# Reading mutations in a minibinder against a Dermacentor sorcin-like protein

The target is a sorcin-like protein from Dermacentor.

Target sequence: MDALQMYKSLSQLNDWPTQRPISRLTAKFVLDYVLTSGISDDVELVSLAYRAIECWASVFQHFDPEDQGFIPSDVFHEALSASGYNVSKYYVRCLLRASERLGQVSFDNFVKACATTAKVHP

Starting binder: MSELEKLLLILLARFKREAGNSKRDKRVKKKLEILIKKFFKTGDPKYVEEAPITILIWMFTPPDNH

Modelled complex:
């Protein structure tokens, strides 16, 4: 399975808590994460990816209840913690530099950040 | 191994695996080389901190257009 196949498969699943799609690049991040599971079956890989995004989307929605599509940068560490990641302020600062735009983090970048974190801190 | 070292090793492995010879990739390779040289010359930890950030920004930015 490659990133384009993952992107197409996830795009057919449009019922996670936020109404926002993920980008092709973000699907690559999610694929890279789920491949660490050792699962070889493509249907199971997509299932794992969907469940991960569903969890991360639920957390994002908690911090974005108006469904603006963004969370403030200053809640980013809390959102990662709520996703189950116990990471240092230093790590969060590095990740936020890549994730934020104009003091906010988009859903798409939040998913990239969570997928990166899950791979680094399994 | 420290969290910084673990993070940097993981990010460098990904960069080595996926980076090619594009203009964007060459700019990142050169920036990383400069950061490493400055760290060894000065001992200033800010250059070690900037290396993971540089790779993360590269990862989060799509390749220069299709």
């Amino acid at each position: 399975m490659d990133a384009l196949q993952m992107y197409k498969s996830l795009s057919q699943l449009n019922d996670w808590p936020t109404q926002r799609p993920i980008s092709r690049l973000t699907a690559k991040f999610v694929l890279d994460y789920v491949l660490t599971s050792g699962i070889s079956d493509d249907v199971e890989l997509v299932s794992l990816a969907y469940r991960a995004i569903e969890c991360w989307a639920s957390v994002f929605q908690h911090f974005d209840p108006e469904d603006q599509g963004f969370i403030p940068s200053d809640v980013f560490h809390e959102a990662l913690s709520a996703s189950g990641y116990n990471v240092s302020k230093y790590y969060v600062r590095c990740l936020l530099r890549a994730s934020e735009r104009l003091g906010q983090v988009s859903f798409d970048n939040f998913v990239k950040a969570c997928a990166t974190t899950a791979k680094v801190h399994p | 191994m420290s969290e910084l070292e673990k993070l940097l090793l993981i990010l460098l492995a990904r960069f080595k695996r996926e980076a090619g010879n594009s203009k964007r990739d060459k700019r990142v390779k050169k920036k990383l080389e400069i950061l490493i040289k400055k760290f060894f010359k000065t001992g200033d930890p800010k250059y070690v901190e900037e290396a993971p950030i540089t790779i993360l920004i590269w990862m989060f930015t799509p390749p220069d257009n299709h």

Every structure and outcome here is a computed prediction, with no experiment behind it.

## p.Glu3Asp

We begin in the binder's first helix with p.Glu3Asp, which scores far above the starting design. Glu3 hydrogen-bonds to target Ser88 and His121. The shorter Asp3 gives up His121, bonds to both the side chain and backbone of Ser88, and rests against target Tyr91.

Binder Leu4, Lys6 and Ile10 also gain contacts, so the shorter acid may let the helix settle more snugly. This variant becomes the parent, the best design so far, on which we build.

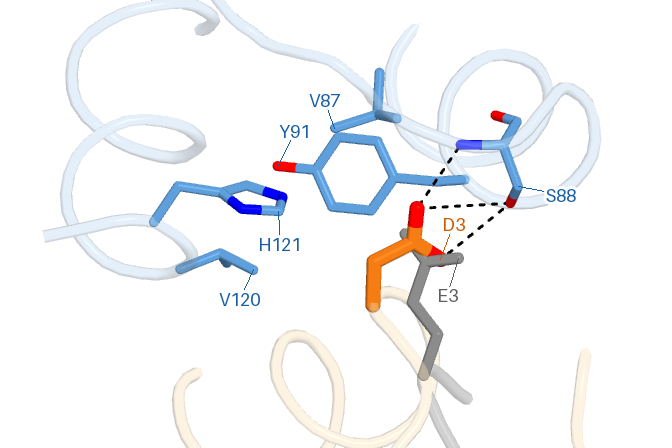
Here is p.Glu3Asp, with the old side chain gray, the new one orange, and target residues including Ser88, Tyr91 and His121 blue. Only one of the repeated predictions is pictured each time, with dashes for its possible hydrogen bonds; the description keeps to bonds found in a majority of the models.

## p.Leu7Ile + p.Ile53Thr

The pair p.Leu7Ile + p.Ile53Thr is predicted to be severely damaging. In the first helix, Ile7 keeps leucine's contact with target Tyr91 but loses Val120. In the third, Thr53 meets target Cys94 and Arg97, as isoleucine does. Binder Asp3 also loses its hold on the target. We cannot divide the blame between the mutations, and the parent stays.

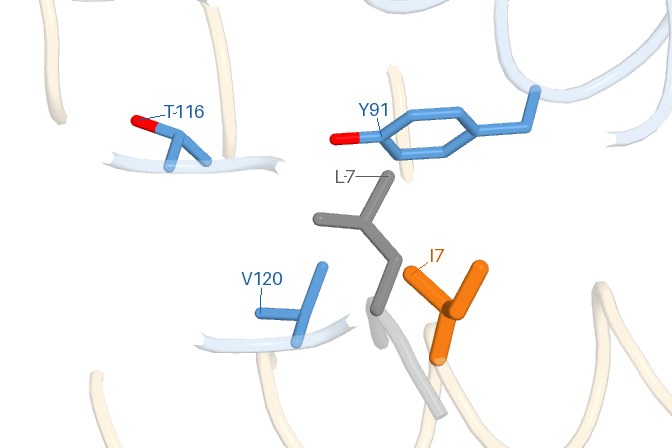
The p.Leu7Ile mutation is shown beside target Tyr91, Thr116 and Val120.

## p.Leu7Ile + p.Ile57Lys

With p.Leu7Ile + p.Ile57Lys, the design scores far below the parent. The binder cannot be placed reliably, so we have no new contacts to read. In the parent, third-helix Ile57 lies against target Ala98. A charged lysine plausibly suits that nonpolar spot poorly, although this pair does not isolate it.

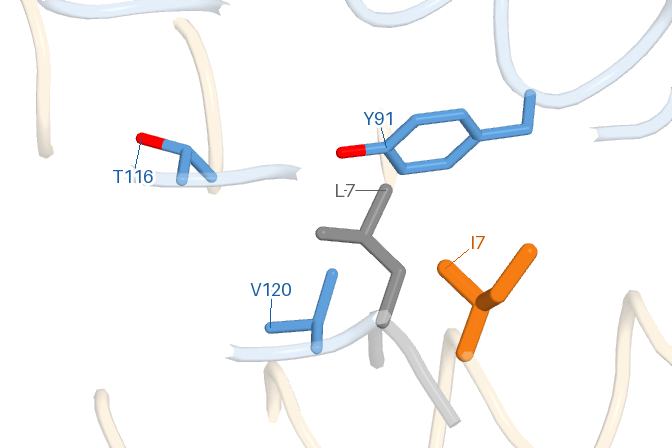
Target Tyr91, Thr116 and Val120 frame this view of p.Leu7Ile.

## p.Leu7Ile + p.Pro52Val

Now take p.Leu7Ile + p.Pro52Val, which is predicted to be advantageous. Ile7 touches target Tyr91 and Val120, just as leucine does. In the third helix, Pro52 only grazes target Cys94, whereas Val52 sits firmly against it. Binder Leu4 gains target Tyr91, though Asp3 loses its contacts with Ser88 and Tyr91.

Valine offers a branched nonpolar surface and restores the backbone NH that proline lacks, and either could help. Both mutations pass into the new parent.

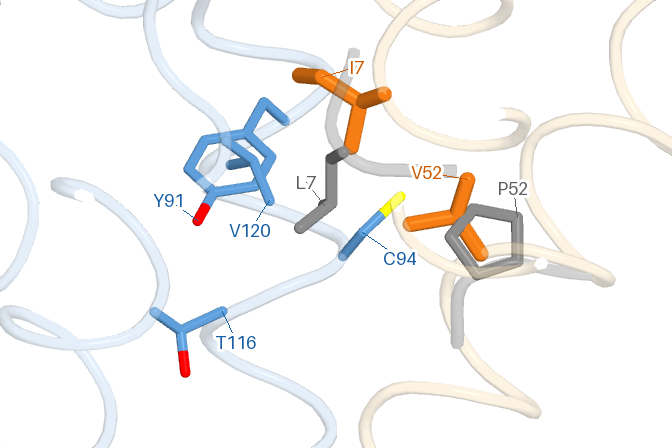
Both p.Leu7Ile and p.Pro52Val appear with target Tyr91, Cys94, Thr116 and Val120.

## p.Glu49Trp + p.Phe60Trp

Putting two tryptophans into the third helix, p.Glu49Trp + p.Phe60Trp, scores far below the parent. Glu49 forms a salt bridge with target Arg93 and touches Cys94; Trp49 instead leans on Tyr90 and Arg93, with no charge to offer. Trp60 keeps all of phenylalanine's target partners and adds Leu95 and a hydrogen bond to Thr116.

Notice that more contact need not mean a better design. The lost salt bridge or crowding around Trp60 could be responsible.

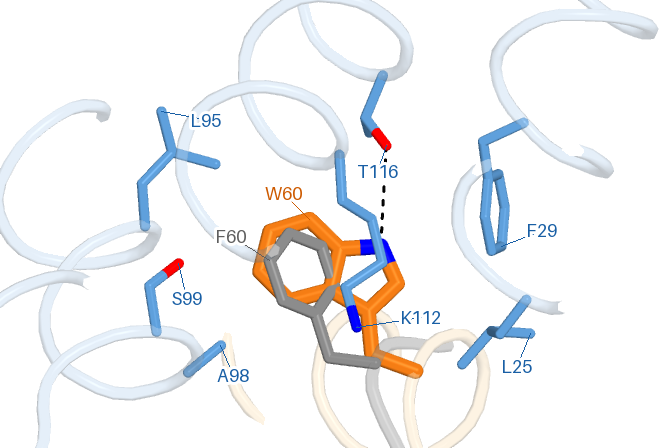
We see p.Phe60Trp among target residues including Phe29, Leu95, Lys112 and Thr116.

## p.Phe60Ile

On its own, p.Phe60Ile is predicted to be highly damaging. The parent's Phe60 nestles among target Phe29, Ala98, Ser99, Lys112 and Ala113, but with isoleucine no trustworthy arrangement of the complex emerges. Being hydrophobic is apparently not enough, and the site probably needs the reach and flat face of the ring.

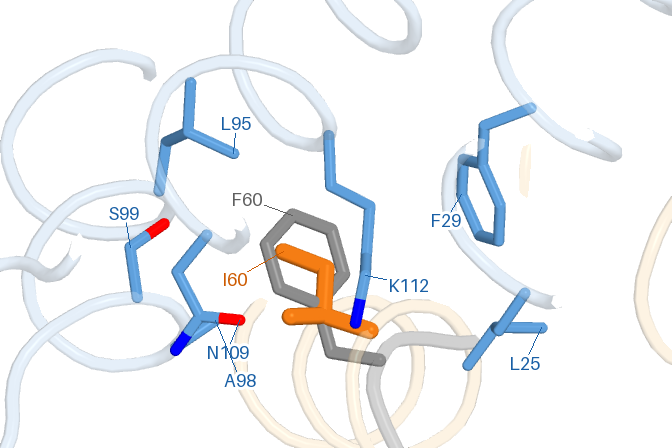
This view shows p.Phe60Ile with target residues including Phe29, Ala98, Ser99 and Lys112.

## p.Ile57Ala

The p.Ile57Ala variant scores below the parent. Isoleucine presses against target Ala98, which the binder's new alanine hardly reaches. Since the target offers only a methyl group here, the binder likely has to supply the bulk. We keep Ile57.

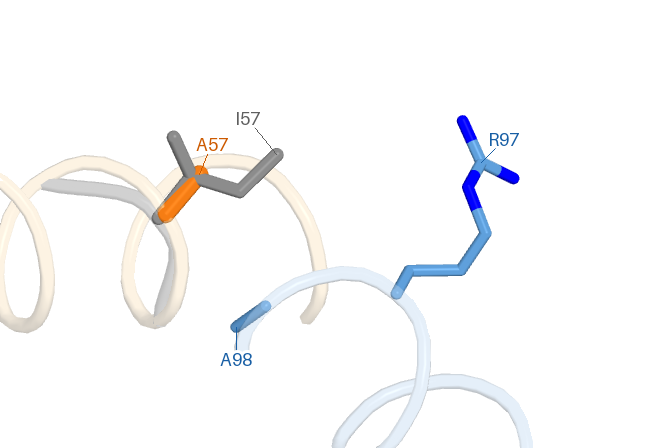
The p.Ile57Ala mutation is drawn opposite target Arg97 and Ala98.

## p.Ile53Thr

Next comes p.Ile53Thr alone, and it scores above the parent. The smaller, polar threonine retains target Cys94 and Arg97. Binder Glu50 gains a salt bridge with Arg97, while Leu4 loses touch with Cys94. Perhaps threonine leaves the arginine room to pair with the acid. This is our new parent.

Recall that p.Leu7Ile + p.Ile53Thr fares very badly with Pro52 still present. That variant differs from this one only at binder position 52, so valine there matters greatly in this background.

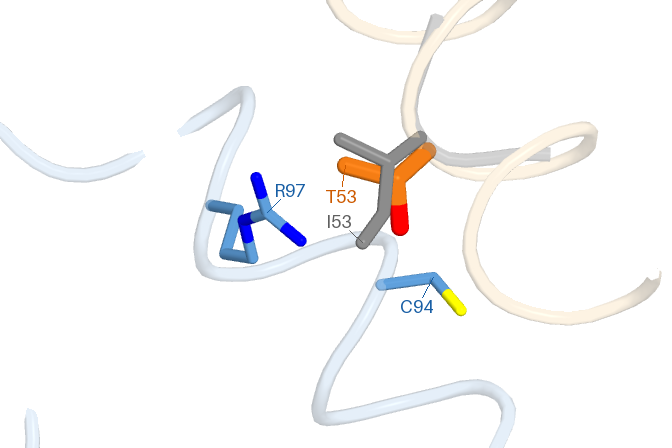
Target Cys94 and Arg97 accompany p.Ile53Thr.

## p.Leu56Ser

A turn along the third helix, p.Leu56Ser is predicted to be damaging. Leu56 covers target Cys94 and Leu95, while serine merely brushes them and Ala98. Binder Phe60 picks up Leu95, evidently without making up the loss. A small hydroxyl group seems a poor cover for this hydrophobic patch, so leucine stays.

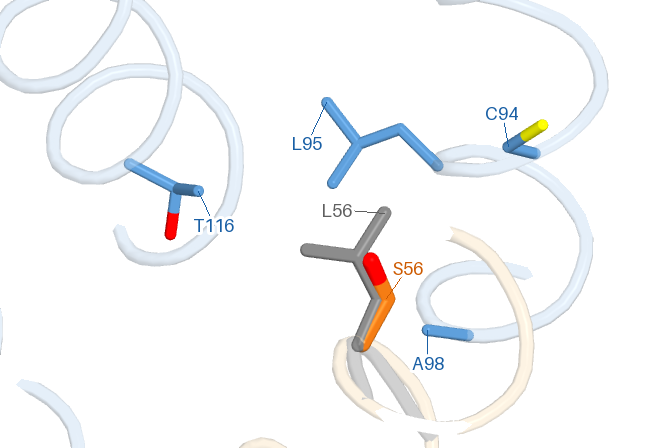
Here p.Leu56Ser is shown with target Cys94, Leu95, Ala98 and Thr116.

## p.Val52Met + p.Phe60His

Together, p.Val52Met + p.Phe60His score far below the parent. Met52 keeps target Cys94 and extends to Tyr91. His60 holds target Phe29, Ala98 and Lys112 and hydrogen-bonds to Thr116, but lets go of Ser99 and Ala113. A smaller, polar ring may fill this site poorly, though methionine could share the blame.

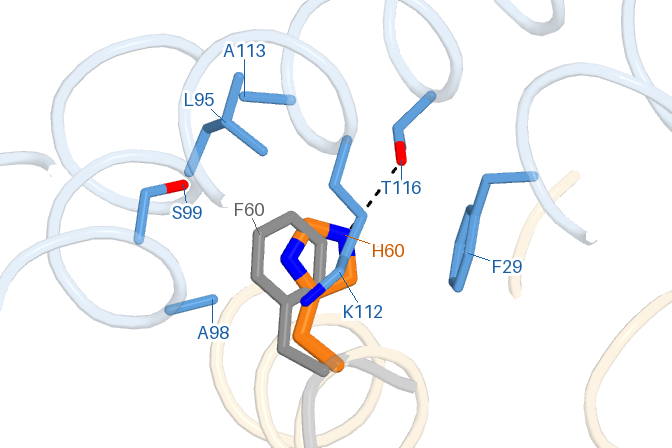
The p.Phe60His mutation appears among target residues including Phe29, Ala98, Lys112 and Thr116.

## p.Arg17Trp + p.Ile57Val

The combination p.Arg17Trp + p.Ile57Val is predicted to be tolerated, scoring about level with the parent. First-helix Arg17 sits near the like charge of target Lys119, while Trp17 finds no lasting partner. Val57 still reaches target Ala98. Removing the repulsion brings no net gain, either because both mutations are neutral or because they cancel. Neither is carried forward.

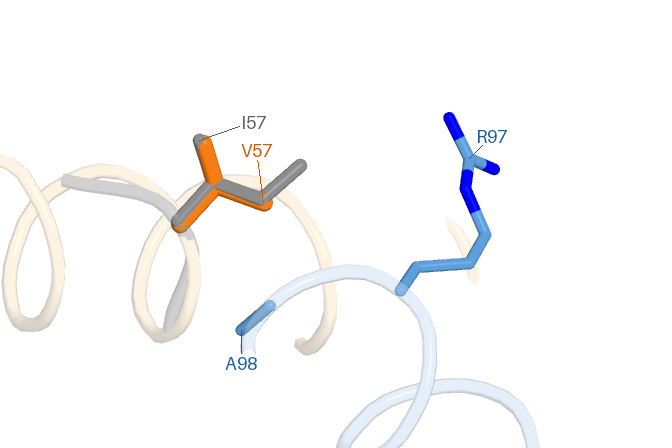
We see p.Ile57Val next to target Arg97 and Ala98.

## p.Leu4Pro + p.Met59Trp

For p.Leu4Pro + p.Met59Trp, the predicted effect is strongly damaging. Binder position 4 shifts from target Tyr91 to Tyr90, and binder Ile10 loses target Val120. In the third helix, Trp59 keeps methionine's contact with target Phe29 and adds Thr116. Proline may unsettle the first helix or simply lack leucine's reach, but we cannot rule out a cost from the bulky tryptophan.

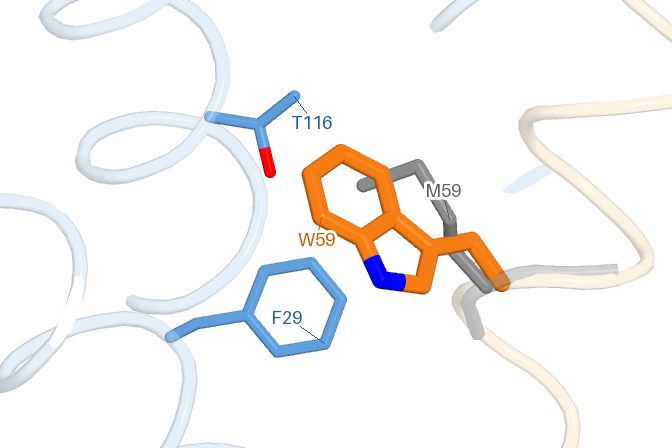
Target Phe29 and Thr116 are drawn with p.Met59Trp.

## p.Pro62Val

In the loop after the third helix, p.Pro62Val scores about the same as the parent. Both side chains touch target Leu25, which suggests that this modest nonpolar contact does not depend on proline's rigidity. The parent keeps Pro62.

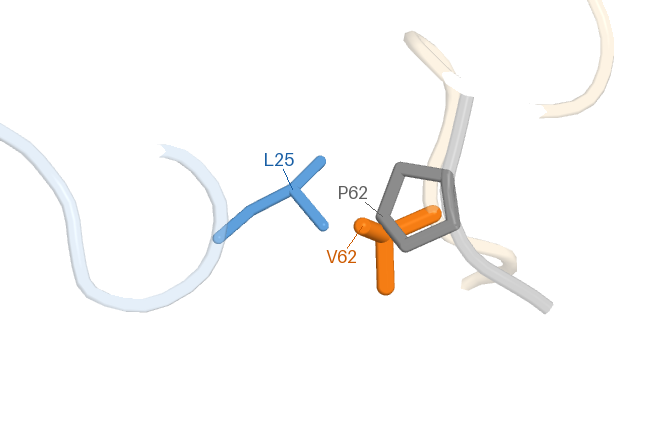
This close-up shows p.Pro62Val beside target Leu25.

## p.Leu4Ala

Back in the first helix, p.Leu4Ala scores far below the parent. Like proline, alanine meets target Tyr90 in place of Tyr91, and this time binder Ile7 loses target Val120. Alanine is comfortable in helices, so the likely cause is the missing leucine bulk, which may help position this helix on the target.

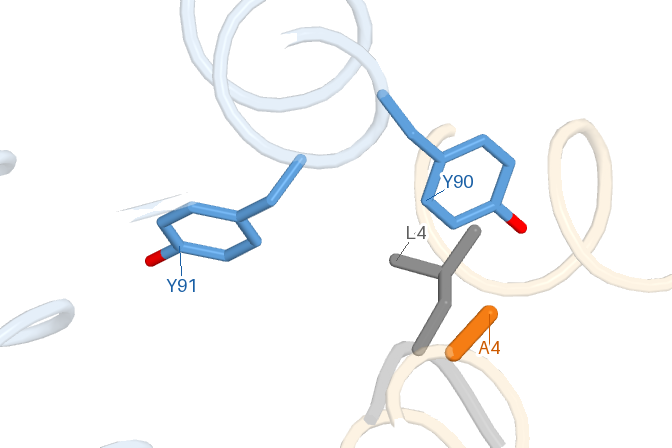
The p.Leu4Ala mutation is shown with target Tyr90 and Tyr91.

## p.Pro63Glu

The loop mutation p.Pro63Glu is predicted to be tolerated, with no clear change either way. Neither residue makes a persistent contact with the target, so the added charge presumably has nothing to act on. The parent is unchanged.

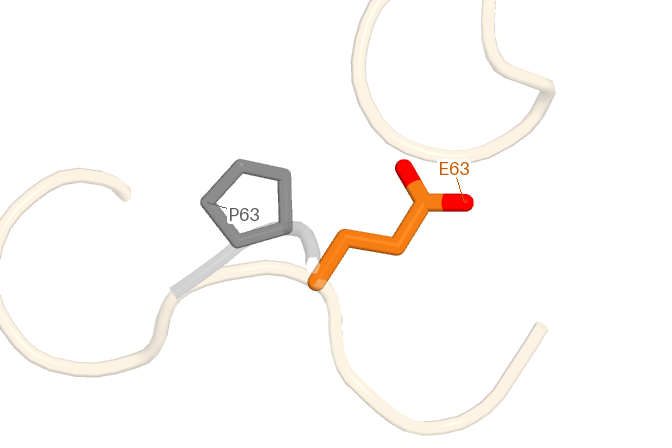
Here is p.Pro63Glu, with no target residue near enough to draw.

## p.Thr53Met

With p.Thr53Met, the design scores below the parent. Methionine still touches target Cys94 and Arg97, but the salt bridge from binder Glu50 to Arg97 disappears. Both methionine and isoleucine thus trail threonine in this background, possibly because larger side chains make that pairing less favorable.

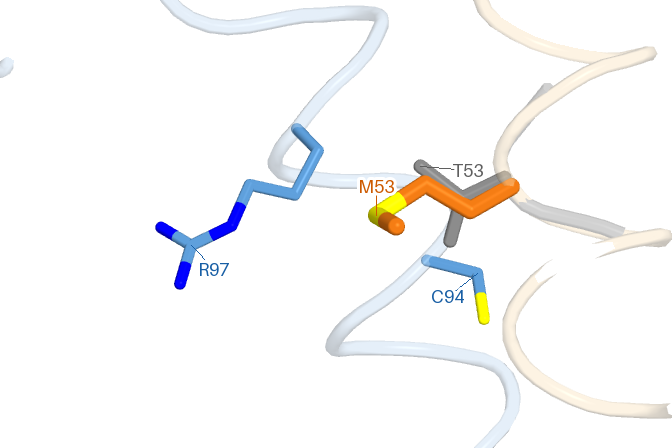
We see p.Thr53Met against target Cys94 and Arg97.

## p.Ile7Asn

The p.Ile7Asn mutation is predicted to be damaging. Asparagine keeps target Tyr91 and Val120, and binder Leu11 even gains Val120, so the contacts alone do not explain the result. One reasonable inference is that a polar amide pays a price for shedding water between these largely nonpolar neighbors.

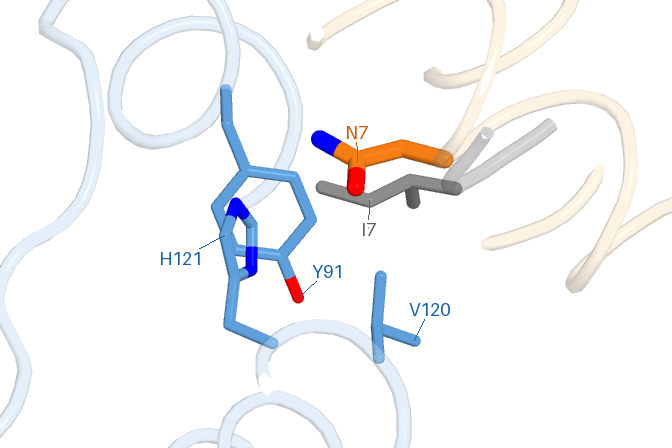
Target Tyr91, Val120 and His121 are shown around p.Ile7Asn.

## p.Glu3Asp + p.Leu7Ile + p.Pro52Val + p.Ile53Thr

The best design overall carries these four mutations. It scores far above the start, and its interface is predicted with confidence.

Its sequence: MSDLEKILLILLARFKREAGNSKRDKRVKKKLEILIKKFFKTGDPKYVEEAVTTILIWMFTPPDNH

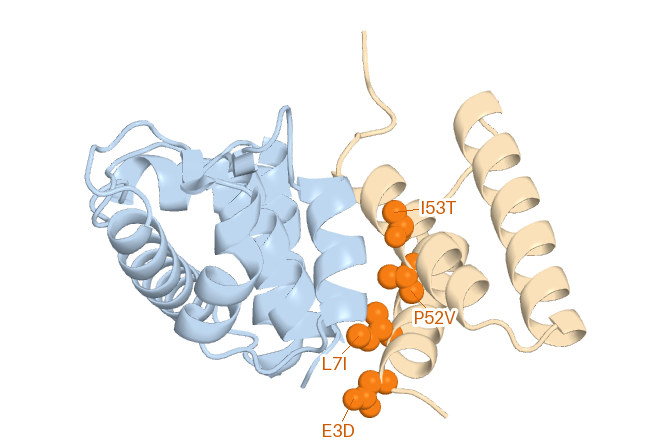
The whole complex has the target in pale blue, the binder in pale orange, and the side chains that differ from the start as orange spheres.

So what does this target want? The predictions favor two helices presenting well-fitted nonpolar side chains. On the first, that means a leucine at position 4 against target Tyr91 and a hydrophobic residue at 7 spanning Tyr91 and Val120. Aspartate is favored at 3, although its early hydrogen bonds do not persist.

On the third helix, they favor Val52 and Leu56 over target Cys94, isoleucine or perhaps valine at 57 against Ala98, and phenylalanine at 60 beside Phe29. With Val52 present, a small threonine suits position 53, while binder Glu49 and Glu50 pair with target Arg93 and Arg97.

Binder loop positions 62 and 63 look permissive. The predictions argue against shrinking binder positions 4, 56 or 57 to very small side chains, putting a polar residue at 7 or a long one at 53, and replacing Phe60, since every variant that does so scores far below its parent.